# Mutating a minibinder against a prophage protein

The target is a prophage protein, possibly a single domain of it.

Target sequence: MKEVKTMLKVTKTRQTTAEFIVIEDKQEKLVKTTVINTGADAVSTVFETLHEPELYAKNRRDMRKHEQELRELRYKIEDEILAELEAENAETD

Starting binder: GPPPRRVTFEMPVPFPLPKKLLDEEGRYNRPGRQQGPDGRWYDLDLTLTRLDDGRVTLRVEMPDVPDDVSDAEALRIMRLAAENFVAILSQ

Modelled complex:
């Protein structure tokens, strides 16, 4: 009788959605949405749509600060995935 | 090489769109961009249109496809962008 083998193959990906919001006259206005897809190889691709170009321009300094914060978050996510990948490679031997 | 190219991708939005993204004429038109696998950014026009029967279509357009990018690759990038935008709409 032939031997049957099984395995569990896990692939982790992460999607991060970020909303850039301006509060004007106590109303939240969605200025930009950014989607970051980070693959199991820790490579990220980005999609974004700019809903309110004029409001972005009026608040450019804050928008750029938030873009920096999001970039740092992306790096943290990439590093976490790399650490998990390295741990998995060490286990396969 | 091939003539200057504009590539368009259209798909239905497969769910009701209850948010008030659409203007009084039933349209949303805004710029977007998608990073391709080559790391390059691709500028896109994103259009939502409410049809007469109430269904919504998404149109993604790349108005100036780079000479070194095939139509097939442009469509792949635009399909990825459409998937990302639909995910935003479904939240």
């Amino acid at each position: 009788m032939k031997e049957v083998k099984t395995m569990l193959k896990v692939t982790k990906t992460r999607q991060t959605t970020a909303e850039f919001i301006v509060i004007e006259d106590k109303q939240e206005k969605l200025v930009k949405t950014t989607v970051i897809n980070t693959g199991a190889d820790a490579v990220s691709t980005v999609f974004e749509t700019l809903h309110e170009p004029e409001l972005y321009a009026k608040n450019r300094r804050d928008m750029r600060k938030h873009e920096q914060e999001l970039r740092e978050l992306r790096y943290k996510i990439e590093d976490e995935i790399l650490a998990e990948l390295e741990a998995e490679n060490a286990e396969t031997d | 090489g091939p003539p200057p190219r504009r590539v368009t991708f259209e798909m239905p939005v497969p769910f009701p769109l209850p948010k008030k993204l659409l203007d009084e004429e039933g349209r949303y038109n805004r710029p977007g961009r998608q990073q391709g696998p080559d790391g390059r950014w691709y500028d896109l026009d994103l259009t939502l249109t409410r049809l007469d029967d109430g269904r919504v279509t998404l149109r993604v357009e790349m108005p100036d496809v780079p000479d070194d990018v095939s139509d097939a690759e442009a469509l792949r990038i635009m399909r990825l962008a459409a998937e990302n935008f639909v995910a935003i709409l479904s939240q």

All structures and outcomes here are computed rather than measured, and real binding may differ.

## Mutant 1: Y28L and G32N

The binder with Y28L and G32N is predicted to underperform the reference, meaning the best design so far, here the starting binder. Both positions lie on binder strand 2, where Y28 hydrogen-bonds to target T49 and H51, and G32 grazes target E48 and T49. The mutant cannot be placed reliably on the target. Losing the hydroxyl or crowding the glycine site could each be responsible.

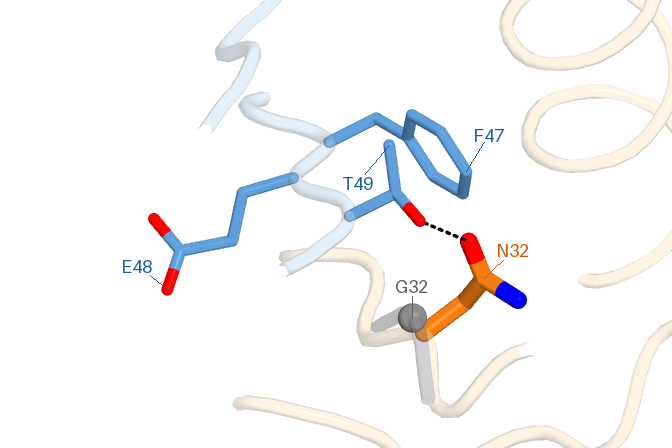
G32N beside target F47, E48 and T49, with the old side chain gray, the new one orange and target residues blue. In every panel, a dashed line is a polar contact in that particular model; only those that persist from model to model count as bonds in the text.

## Mutant 2: V86L

V86L is expected to make the binder less potent at binding than the reference. Neither valine nor leucine at this helix 1 position keeps a consistent contact with the target, so the interface does not explain the loss.

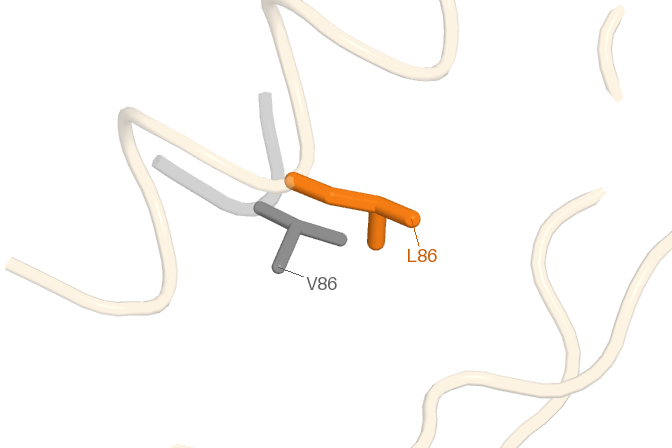
V86L, with no target residue near enough to draw.

## Mutant 3: N84Y

With N84Y, the modelled binder holds the target less firmly than the reference. N84, on helix 1, hydrogen-bonds to target N37 and rests against target F47. Tyrosine keeps the F47 contact and reaches target V35, but gives up the hydrogen bond. The added nonpolar contact seems a poor exchange for a matched pair of amides.

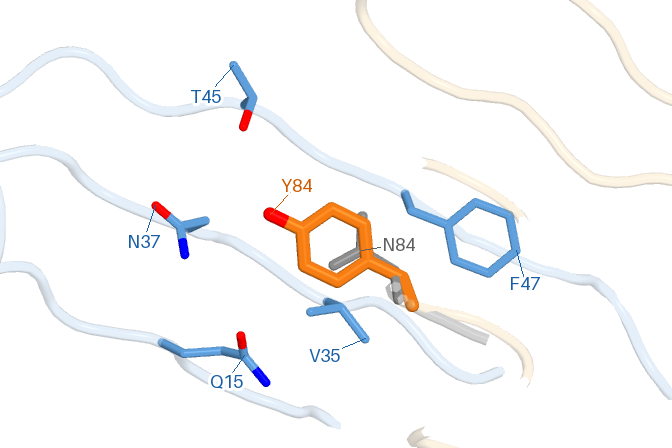
N84Y with target Q15, V35, N37, T45 and F47.

## Mutant 4: R30T and N84F

The binder with R30T and N84F falls short of the reference in the prediction. On strand 2, R30 lies against target H51 and hydrogen-bonds to its backbone; the shorter threonine bonds instead to target T49 and the L50 backbone. F84 touches target V35, N37, T45 and F47, but its ring cannot replace the asparagine's hydrogen bond. Binder Y28 also loses its bond to target T49. Either mutation could contribute to the decline.

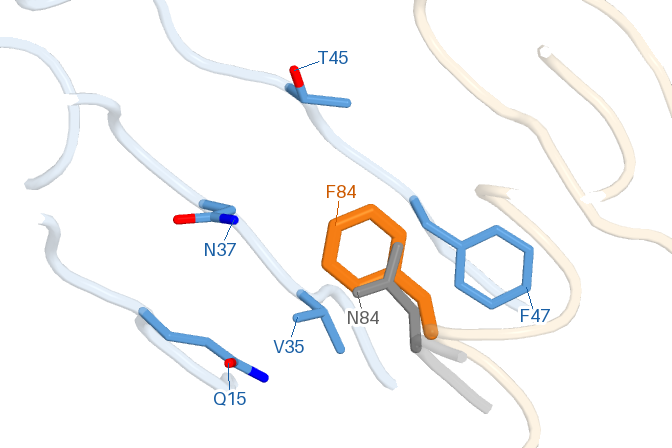
N84F among target Q15, V35, N37, T45 and F47.

## Mutant 5: L46F

L46F is predicted to leave the binder far less potent at binding than the reference. L46, on strand 3, sits against target F47, and with phenylalanine there no dependable binding arrangement emerges. A rigid ring may fit beside F47 less readily than leucine does.

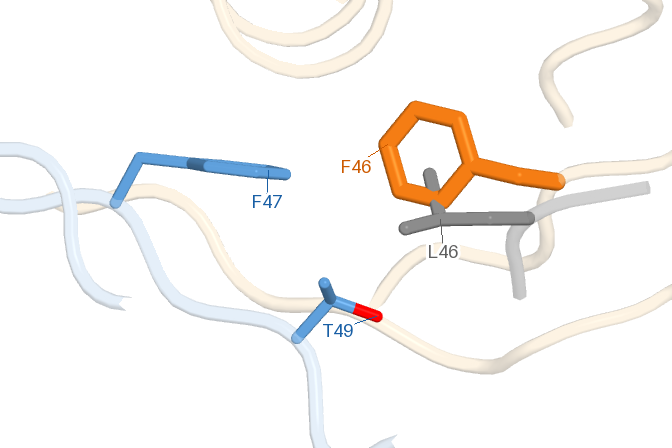
L46F near target F47 and T49.

## Mutant 6: A81L

With A81L, the computed grip on the target is much weaker than that of the reference. A81, on helix 1, meets target F47 with only a methyl group. The mutant's position on the target is uncertain, but a plausible reading is that the helix lies too close to that ring to admit leucine.

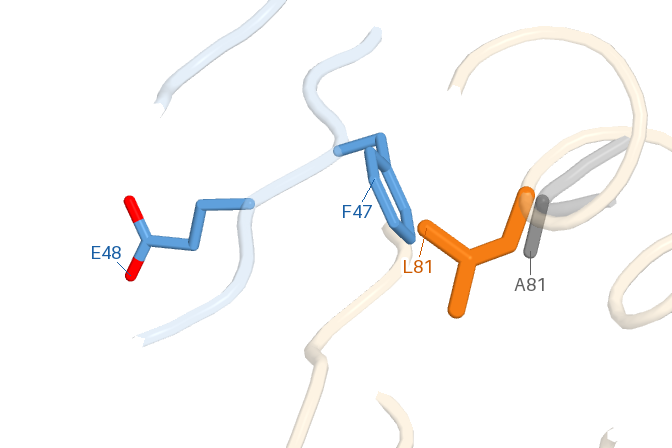
A81L overlaid on the earlier design's pose, with target F47 and E48.

## Mutant 7: G36T

The binder with G36T is predicted to outbind the reference, still the starting design, by a wide margin. G36, on strand 2, only brushes target T45, and threonine makes similarly faint contact with target S44 and T45. Neighbouring binder P37, however, now settles against T45.

The direct contacts seem too modest for such a gain. Threonine is β-branched and favors an extended backbone, whereas glycine is flexible, so the mutation may steady the strand that pairs with the target. G36T is carried forward.

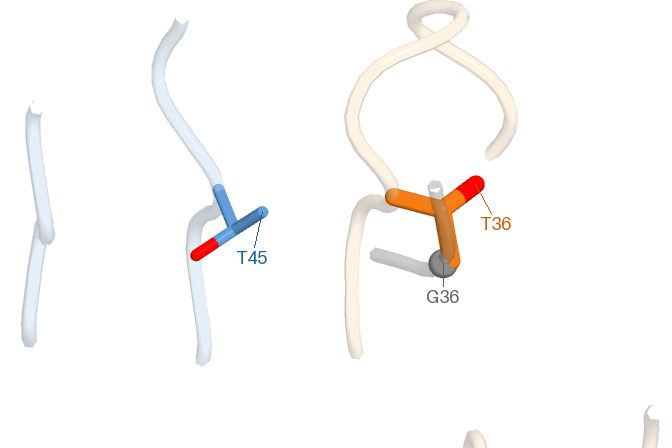
G36T beside target T45.

## Mutant 8: P37K

P37K is expected to make the binder more potent at binding than the G36T reference. Proline in this loop leans on target T45. Lysine instead forms a salt bridge with D41, in a target loop, and lies against target V43. It probably suits the site by offering a hydrocarbon stem to the valine and a positive tip to the aspartate. P37K joins G36T in the reference.

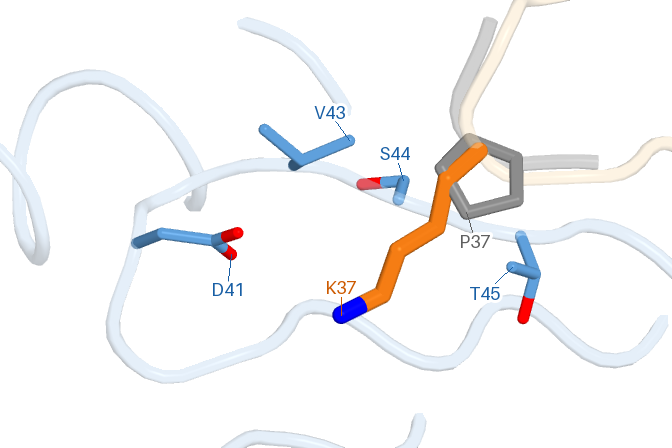
P37K with target D41, V43, S44 and T45.

## Mutant 9: P31V

With P31V, the binder is predicted to hold the target less firmly than the reference. P31, on strand 2, hydrogen-bonds through its backbone to target T49 and the L50 backbone, and also nestles against L50. Valine retains only the T49 bond. Binder L80 gains contact with target T45, while binder Y28 loses its bond to T49. The proline ring may set the backbone shape needed to pair with L50.

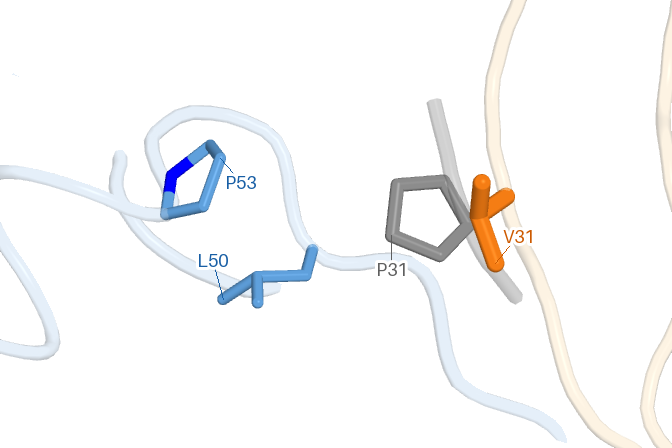
P31V near target L50 and P53.

## Mutant 10: Y28F and L46F

The binder with Y28F and L46F is computed to underperform the reference. Without its hydroxyl, residue 28 loses the bonds to target T49 and H51 and has no lasting target contact. F46 does lie against target F47 here, so the ring can be accommodated in some settings. Elsewhere, binder Q35 loses a hydrogen bond to target R74, and binder F85 leaves target T49. The cost cannot be assigned to one mutation.

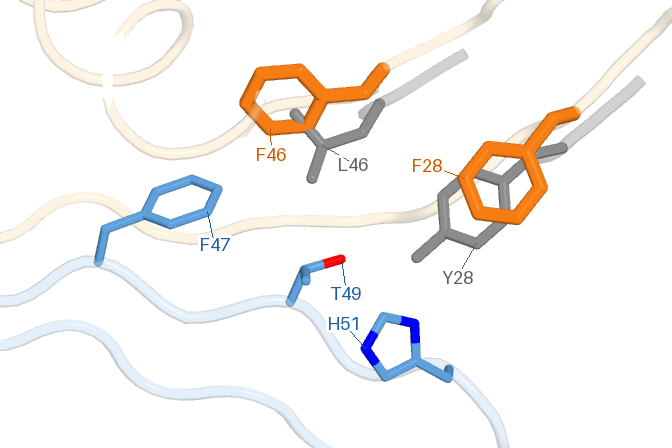
L46F and Y28F with target F47, T49 and H51.

## Mutant 11: R33M

R33M lowers the binder's predicted binding potency relative to the reference. R33, on strand 2, engages target E48 through a backbone hydrogen bond, packing and a salt bridge. Methionine preserves the first two but is neutral, which points to the charge pair as the missing contribution.

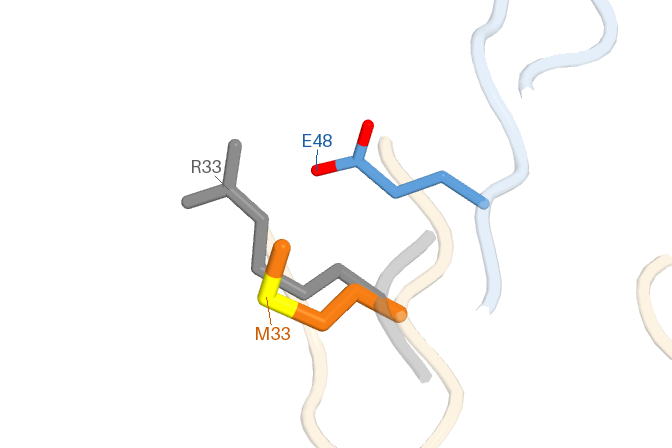
R33M opposite target E48.

## Mutant 12: P31I and G32H

With P31I and G32H, the binder is expected to hold the target far less firmly than the reference. The mutations replace the proline that pairs with target L50 and put a ring where glycine skims target E48 and T49. No trustworthy pose results. Two bulky neighbours may disrupt the strand pairing, though their effects are not separated.

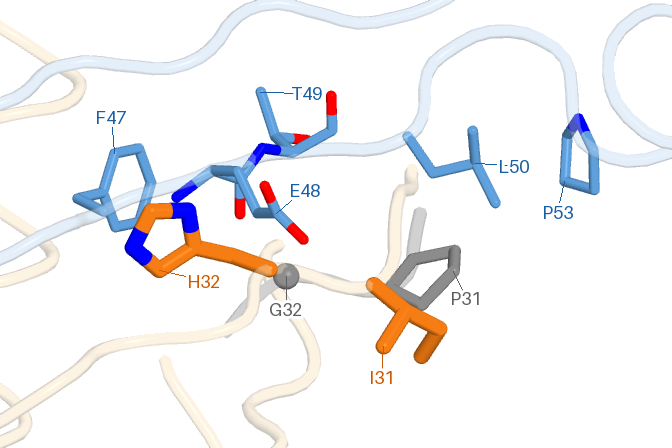
P31I and G32H overlaid on the earlier design's pose, with target F47, E48, T49, L50 and P53.

## Mutant 13: Q34L and I88R

The binder with Q34L and I88R trails the reference in modelled binding. On strand 2, L34 keeps glutamine's contact with target F47 but loses its hydrogen bond to the target V46 backbone. On helix 1, I88 covers target T33, V35 and F47; arginine leaves F47, adds target T17 and forms a salt bridge with target E19.

Binder L80 gains contact with target T45, but binder Y28 and P31 lose their bonds to target T49, and binder R33 stops packing against target E48. The new charge pair apparently cannot offset the combined losses.

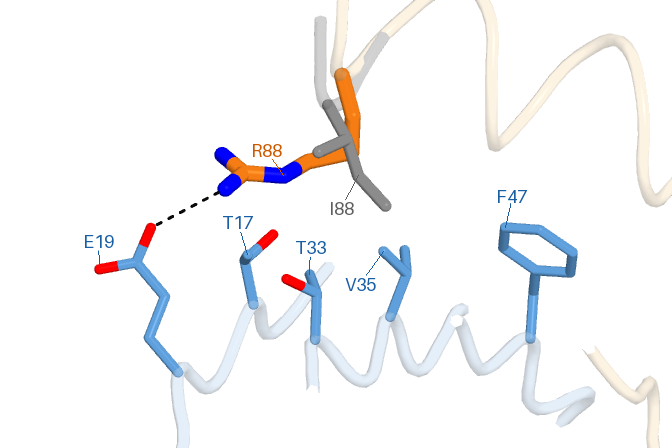
I88R with target T17, E19, T33, V35 and F47.

## Mutant 14: R30F

R30F is predicted to render the binder far less potent at binding than the reference. R30 lies along target L50 and H51 and hydrogen-bonds to the H51 backbone. Phenylalanine touches only target T49, and binder Y28 and P31 both lose their bonds to that residue. Arginine's reach and polar tip probably help secure this whole end of the strand.

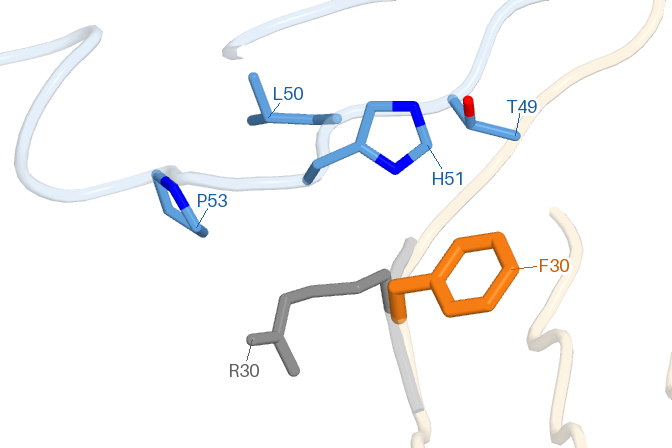
R30F near target T49, L50, H51 and P53.

## Mutant 15: R33Q and L46M

With R33Q and L46M, the binder's computed hold is much looser than that of the reference. Glutamine cannot supply the salt bridge to target E48, and methionine replaces the branched leucine at target F47 with a more flexible chain. Both may matter, but the complex is too uncertain to show new contacts.

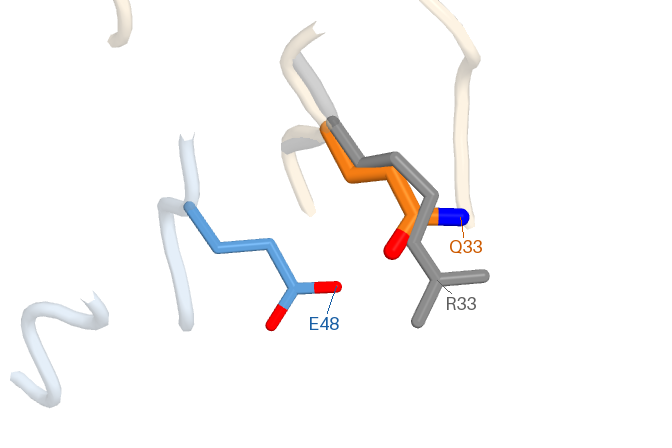
R33Q overlaid on the earlier design's pose, with target E48.

## Mutant 16: N84L

The binder with N84L is expected to underperform the reference. Leucine is close to asparagine in shape and still touches target F47, but has no amide to bond with target N37. Tyrosine and phenylalanine lose the same bond, suggesting that this polar link matters more here than added nonpolar surface.

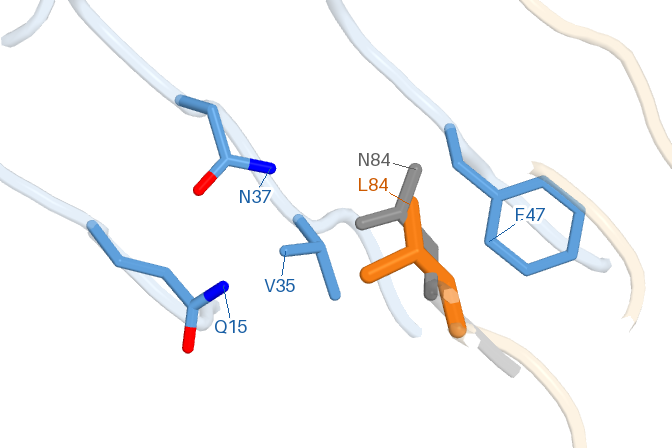
N84L with target Q15, V35, N37 and F47.

## Mutant 17: Q35M and F85Y

Q35M and F85Y together are predicted to make the binder more potent at binding than the reference. On strand 2, M35 keeps the backbone pairing and packing with target V46, but drops glutamine's hydrogen bond to target R74. On helix 1, Y85 touches target F47 and T49, as phenylalanine does. Binder Y28 loses its bonds to target T49 and H51, and binder R33 loses its packing against target E48.

These contacts do not explain the gain. Methionine may suit the nonpolar V46 better, but neither mutation is tested alone. Both are kept.

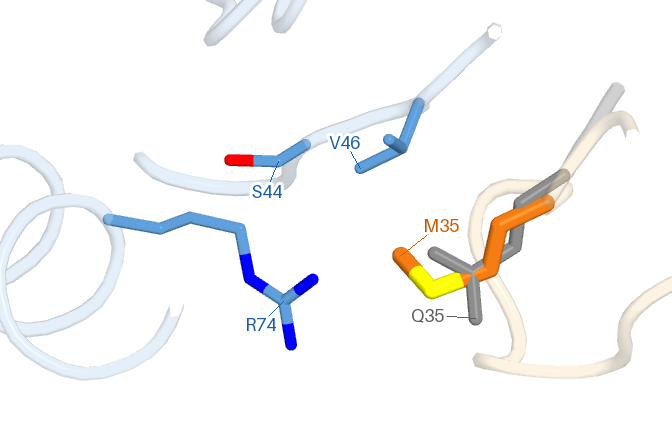
Q35M with target S44, V46 and R74.

## Final design

The best design carries Q35M, G36T, P37K and F85Y. It is predicted to bind far better than the starting binder, and its interface is modelled with confidence.

Final sequence: GPPPRRVTFEMPVPFPLPKKLLDEEGRYNRPGRQMTKDGRWYDLDLTLTRLDDGRVTLRVEMPDVPDDVSDAEALRIMRLAAENYVAILSQ

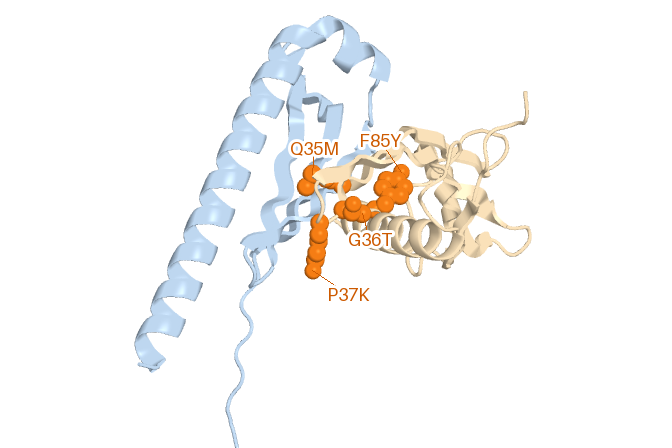
The whole final complex, with the target pale blue, the binder pale orange and side chains that differ from the start as orange spheres.

## What this target wants from a binder

The predictions favor a binder strand whose backbone at positions 31, 33 and 35 pairs with target L50, E48 and V46. Along it, they prefer R30 reaching the target H51 backbone, proline at 31, a positive R33 opposite target E48, and threonine over glycine at 36. Binder Q34 adds a hydrogen bond to the target V46 backbone, while binder M35 and W41 lie against that valine. Lysine is preferred to proline at binder position 37, beside target V43, although its salt bridge to target D41 is absent from the final model.

Target F47 is the hydrophobic centre, surrounded by binder Q34, L46, A81, N84, Y85 and I88. Here the predictions favor leucine at 46, a small side chain at 81 and an amide at 84 for target N37. Y85 is supported only together with M35.

They disfavor extra bulk at binder positions 46 and 81, and nonpolar replacements for the polar contacts at 30, 33 and 84. Replacing binder G32 also looks risky, though it is only tested alongside other mutations.